Researcher: The target is a DUF2835 domain-containing protein: MPRYHLHLEISREAFLQYYSGAAAAVVARSAEGPRVRFPASALRPFVGHDGINGRFVLTVDEHNRLQSLDRVD

The starting minibinder is: MSENLLLLELEPDEDGKLSLFRFRVTLDGKGELIMTINMKTGKVELEIIKDVSEEQQEFAKSVGKEAWRKYQAAVAANQ

In silico complex, binder last:
Amino acid sequence: MPRYHLHLEISREAFLQYYSGAAAAVVARSAEGPRVRFPASALRPFVGHDGINGRFVLTVDEHNRLQSLDRVD
Amino acid sequence: MSENLLLLELEPDEDGKLSLFRFRVTLDGKGELIMTINMKTGKVELEIIKDVSEEQQEFAKSVGKEAWRKYQAAVAANQ
């Protein structure tokens, strides 16, 4: 299954203010080159006191549906 | 004039920081447009979908600037 590496740096307040919407998505350019889209809600487990700061691997199935999002740093 | 903003997308820049927000905006229950806000500069761009007058476009731009100001305030409050 395809995997994409992302770097994200989102403040806690910005995330809480803007990512709670059901329709909201993140569209990011992966380190591999392609832009990827995934639900912003998938980032919620990674919100800490300093927000979201790190590198992530997005795994998608053959239909480009989110299979997993994992922090790798 | 009434408006409803639905956050559709946001885009981090190459440093992982938020750079663009995209909203679907409904005006007076029937007008519809897509509003893209550059979160670094506050620039608001509109793509008209249907039923939006020039007066409503100017109003939507002001709404976008207010959303940007709220974002800036939210970022500052987290520091």

How does it sit?

Modeller: Every structure and binding verdict here comes from computation, not experiment. The binder's first strand pairs with the target's backbone at Ala25 and Val27, while binder Glu9 and Glu11 form salt bridges with target Arg37 and Arg35. The following loop meets target His7 and Glu9, and binder Leu7, Phe21 and Tyr71 gather around target Tyr18.

Researcher: The first trial is L8I. Binder Leu8 makes a backbone hydrogen bond with target Ala25. What happens?

Modeller: It scores far below the start, with no reliable placement on the target. Branching close to the backbone may disturb the strand pairing.

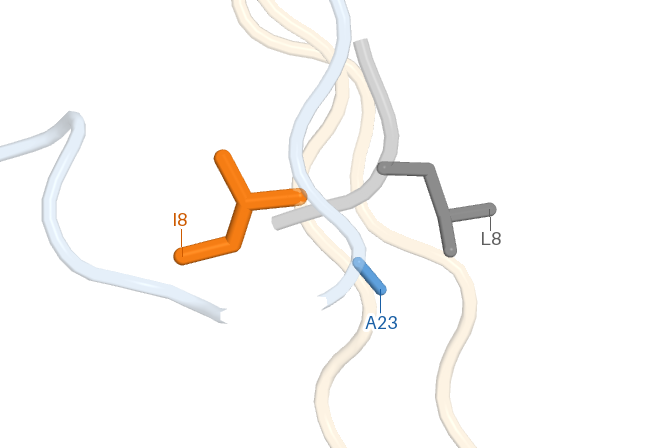
L8I overlaid on the earlier pose near target Ala23, with the old side chain gray, the new one orange and target residues blue. The close-ups each come from a single predicted structure, whose polar contacts are dashed; some don't hold up in repeat predictions, and the text doesn't count them.

Researcher: And E11K, at the glutamate paired with target Arg35?

Modeller: Predicted binding is far weaker, and no convincing complex emerges. Lysine probably turns an attraction into repulsion.

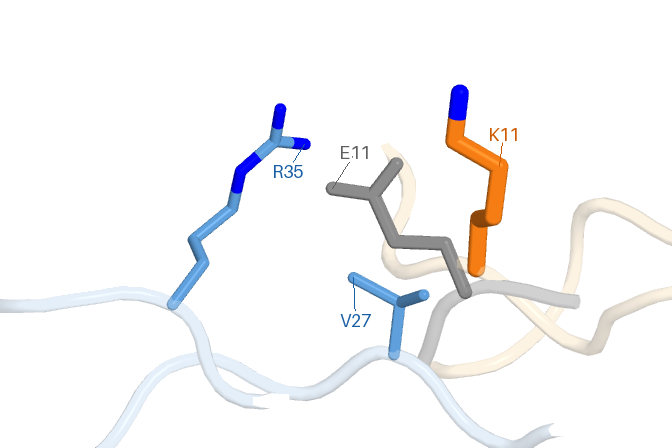
E11K with target Val27 and Arg35.

Researcher: What about P12T? The proline rests against target Leu8, Val26 and Ala28.

Modeller: It scores far above the start and becomes the best design so far. Thr12 touches target Leu8 and Ile10 and adds a backbone hydrogen bond with Val27. Proline lacks a backbone NH, so replacing it likely extends the strand pairing.

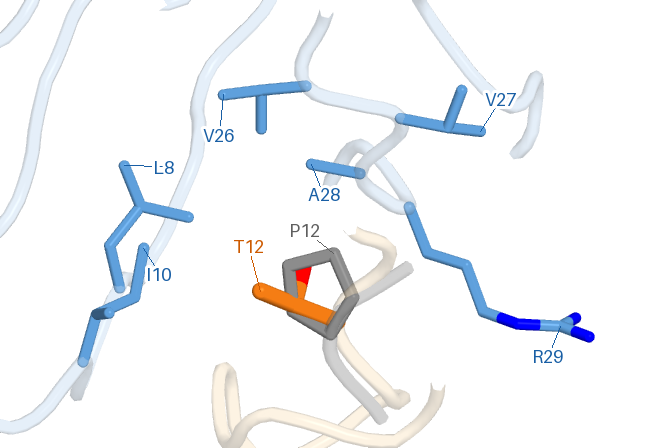
P12T with target Leu8, Ile10 and Val26 through Arg29.

Researcher: Building on that, L18R changes a loop leucine that now only grazes target Glu9 and Ala14.

Modeller: It scores far below the best design so far, without a dependable pose. Arginine may be hard to accommodate beside the target's nonpolar Ile10.

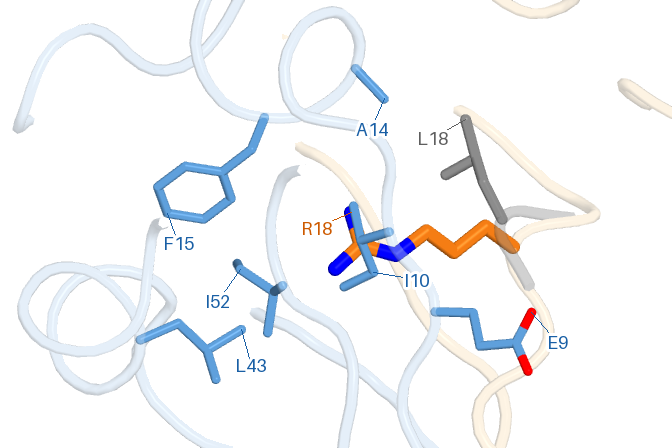
L18R overlaid on the earlier pose near target Glu9, Ile10, Ala14 and Phe15.

Researcher: Next come T12I and F21M. Thr12 contacts target Leu8, Ile10 and Val27, and Phe21 contacts target Ala14 and Tyr18.

Modeller: The pair scores about level, so neither is kept. Ile12 retains the backbone bond and adds target Ala28, while Met21 loses target Ala14. The edits could be neutral or could offset each other.

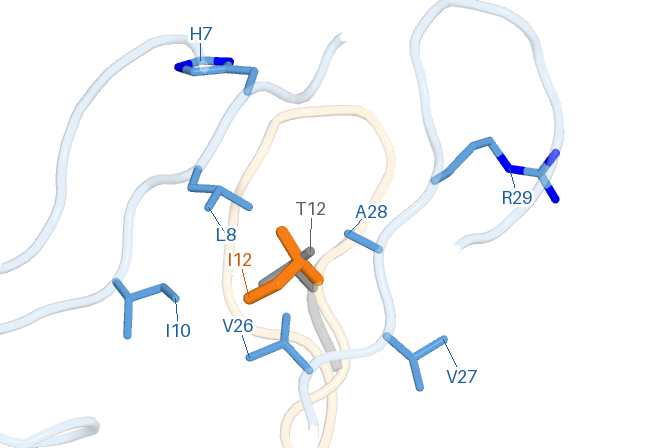
T12I with target Leu8, Ile10, Val27 and Ala28.

Researcher: What of L18K with A74N? Leu18 brushes target Glu9 and Ala14, and Ala74, in the binder's helix, touches target Glu13.

Modeller: Predicted binding is much weaker, and the placement is uncertain. A positive charge at binder position 18 may again be responsible, but Asn74 could contribute.

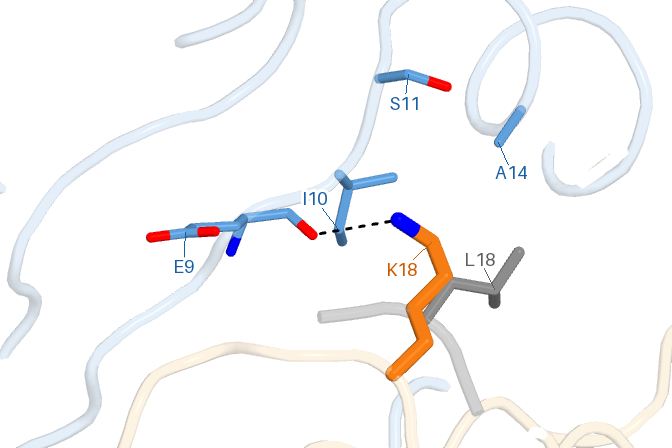
L18K with target Glu9, Ile10, Ser11 and Ala14.

Researcher: G16N alters the loop glycine whose backbone bonds with target Glu9. How does it fare?

Modeller: It scores far below the best design so far. Asn16 keeps that bond and touches target His7, while binder Thr12 loses target Leu8. Those contacts hardly explain the drop; perhaps the loop needs glycine's backbone freedom.

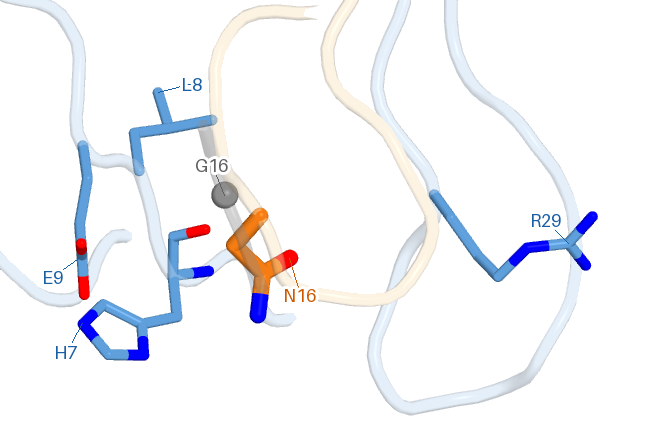
G16N with target His7, Leu8, Glu9 and Arg29.

Researcher: What does E11K do with Thr12 present? Here Glu11 touches target Val27 and pairs with Arg35.

Modeller: Predicted binding is weaker. Lys11 still touches Val27, but the salt bridge is gone, suggesting that the negative charge matters in both backgrounds.

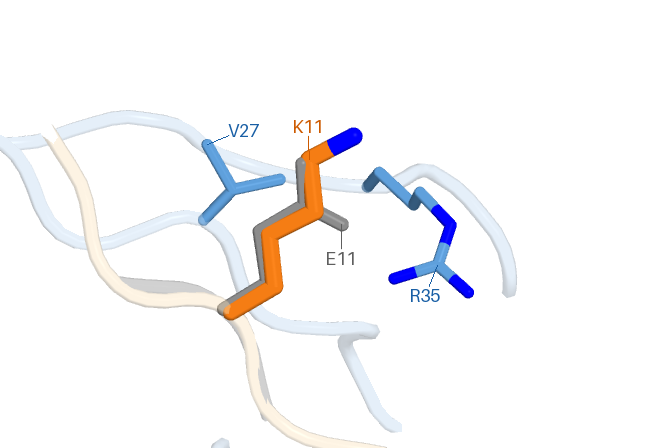
E11K beside target Val27 and Arg35.

Researcher: And T12M, replacing the threonine that meets target Leu8, Ile10 and Val27?

Modeller: It scores below the best design so far. Met12 keeps those contacts and adds target Ala28, just as isoleucine does, so contacts alone give no explanation. A shorter, beta-branched side chain may suit this strand position better.

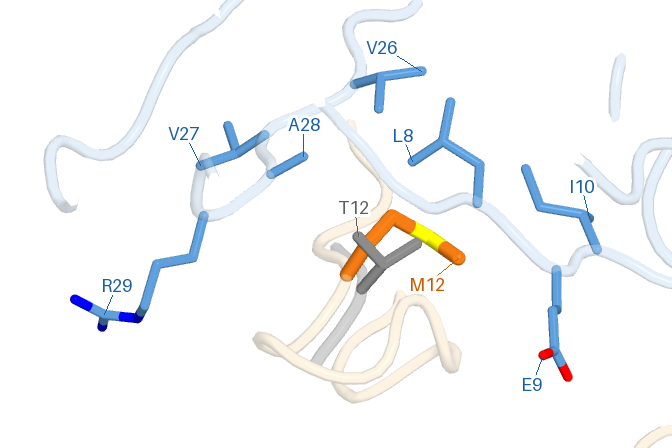
T12M with target Leu8, Ile10, Val27 and Ala28.

Researcher: E9D and L10A come together. Binder Glu9 touches target Val27 and pairs with Arg37; Leu10 touches target Val26 and makes backbone bonds with Ala25 and Val27.

Modeller: Predicted binding is essentially unchanged, and neither carries forward. Asp9 keeps the salt bridge, while Ala10 keeps the strand pairing and its backbone bonds to target Tyr19. Preserving charge and pairing may be what makes the shorter side chains tolerable.

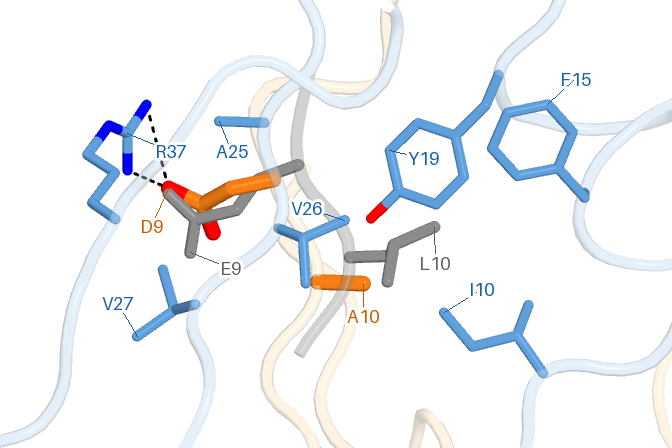
E9D and L10A with target Tyr19, Ala25 through Val27, and Arg37.

Researcher: What about L10F with T12E? Both original residues pair with the target's backbone, Leu10 lying against target Val26 and Thr12 against target Leu8 and Ile10.

Modeller: This scores far below the best design so far and gives no trustworthy pose. Phenylalanine might crowd this nonpolar patch, or glutamate might bury a charge there.

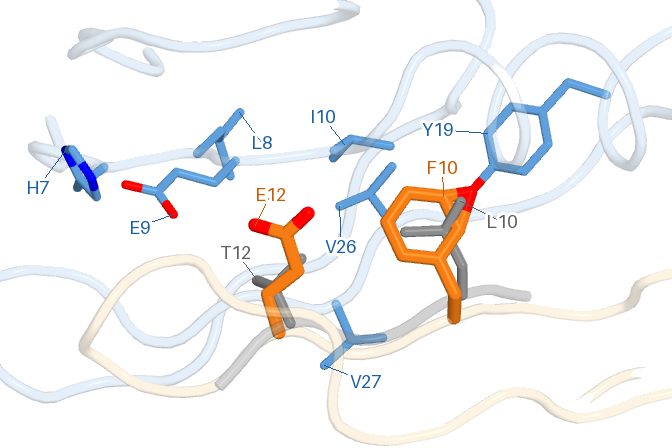
L10F and T12E with target Leu8, Ile10, Tyr19 and Val26.

Researcher: Next are D15P and F23Y. Asp15's backbone bonds to target His7, and Phe23, on the binder's second strand, touches target Tyr18.

Modeller: Predicted binding is far weaker. The binder shifts, with Pro15 against target His7 and Glu9, Tyr23 bonding to target Gln17, and Thr12 losing its nonpolar contacts. Either a stiffened loop or the added hydroxyl could drive the shift.

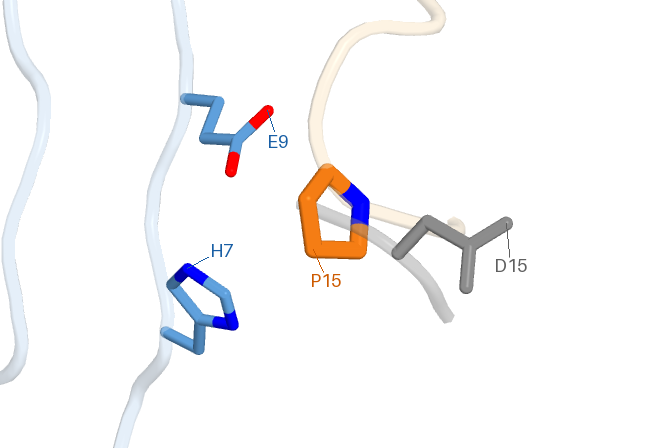
D15P with target His7 and Glu9.

Researcher: L7K changes a first-strand leucine nestled against target Tyr18 and Ala24. What follows?

Modeller: It scores far below the best design so far. Lys7 bonds to the backbone of target Gln17 and touches Tyr18 and Tyr19, but leaves Ala24. The new bond probably cannot repay the cost of partly burying a charge.

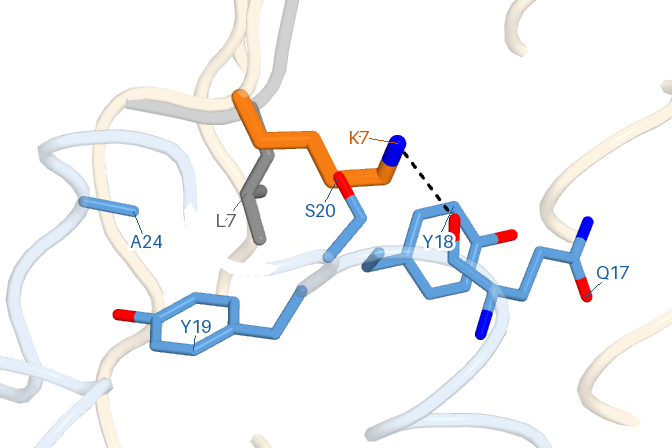
L7K with target Gln17, Tyr18, Tyr19 and Ala24.

Researcher: And L7A with E9I, changing that same leucine and the glutamate paired with target Arg37?

Modeller: Together they give much weaker predicted binding. Ala7 scarcely reaches target Tyr18 and Ala24, and Ile9 touches target Val27 but cannot form the salt bridge. Both losses plausibly matter.

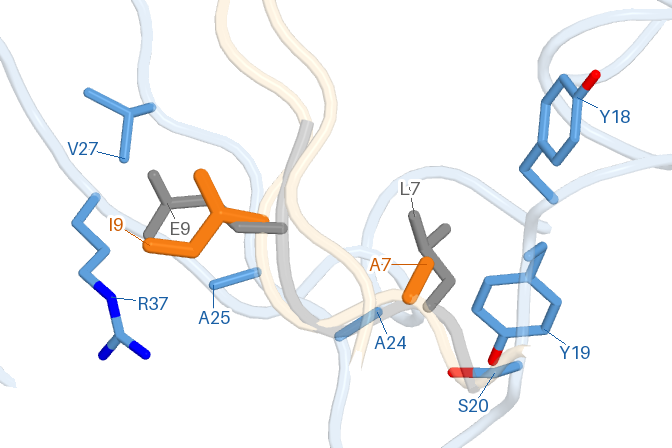
L7A and E9I with target Tyr18, Ala24, Val27 and Arg37.

Researcher: What about E9F alone, where the glutamate meets target Val27 and Arg37?

Modeller: It scores below the best design so far. Phe9 lies against target Ala25 and Val27, but that packing apparently cannot replace the salt bridge.

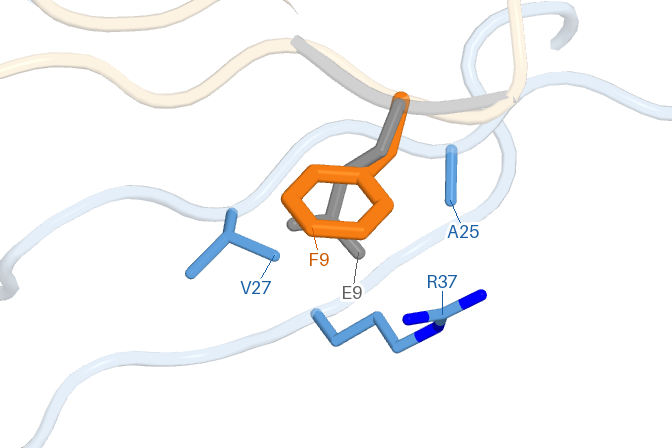
E9F with target Ala25, Val27 and Arg37.

Researcher: A67I changes a helix alanine that only skims target Tyr18. How does it compare?

Modeller: Predicted binding is stronger, making this the best design so far. Ile67 packs against Tyr18, likely filling space that alanine leaves open, although binder Ala74 loses contact with target Glu13.

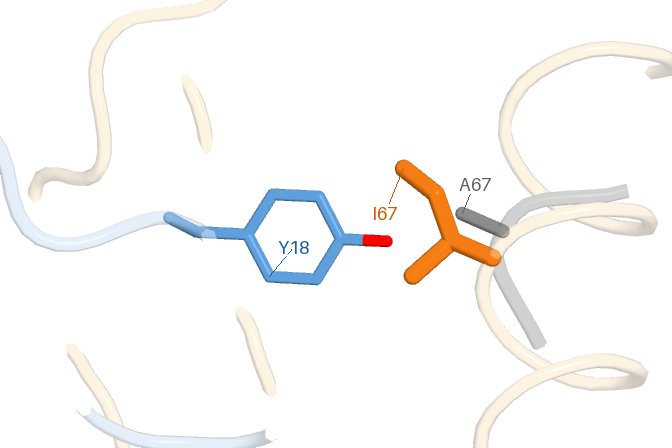
A67I with target Tyr18.

Researcher: On that design, what do D15N and F21R do? Asp15 now lightly contacts target His7 and Glu9, and Phe21 sits against target Ala14 and Tyr18.

Modeller: The pair scores above the best design so far and is kept. Asn15 remains peripheral, while Arg21 touches target Ala14 and hydrogen-bonds to its backbone and to Gln17. Binder Leu5 now meets target Tyr18, and Leu7 gains a backbone bond with it. Arginine's bonds are a plausible cause, but neither edit is tested alone.

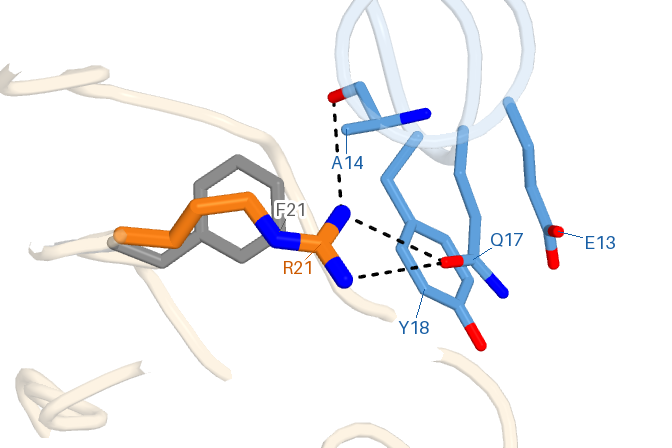
F21R with target Glu13, Ala14, Gln17 and Tyr18.

Researcher: Which design is best overall?

Modeller: The one carrying P12T, D15N, F21R and A67I, which scores far above the start and has a confidently predicted interface: MSENLLLLELETDENGKLSLRRFRVTLDGKGELIMTINMKTGKVELEIIKDVSEEQQEFAKSVGKEIWRKYQAAVAANQ

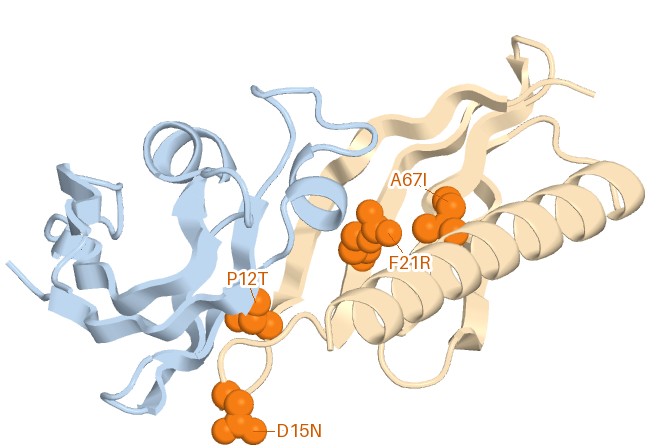
The final complex, with the target pale blue, the binder pale orange and side chains that differ from the start as orange spheres.

Researcher: So what does this target want from a binder?

Modeller: The predictions favor a strand whose positions 8, 10 and 12 pair with the backbone of target Ala25 and Val27. Leucine is preferred to isoleucine at 8, and position 12 appears to need a backbone NH and a compact side chain such as threonine. Acidic residues at binder 9 and 11 complement target Arg37 and Arg35. Around target Tyr18, the predictions favor nonpolar binder residues: Leu7, Phe23 and Ile67. Arg21, seen only together with Asn15, adds hydrogen bonds nearby.

They also favor keeping binder Gly16 and avoiding proline at 12, nonpolar replacements at 9, and positive charges at 7, 11 and 18.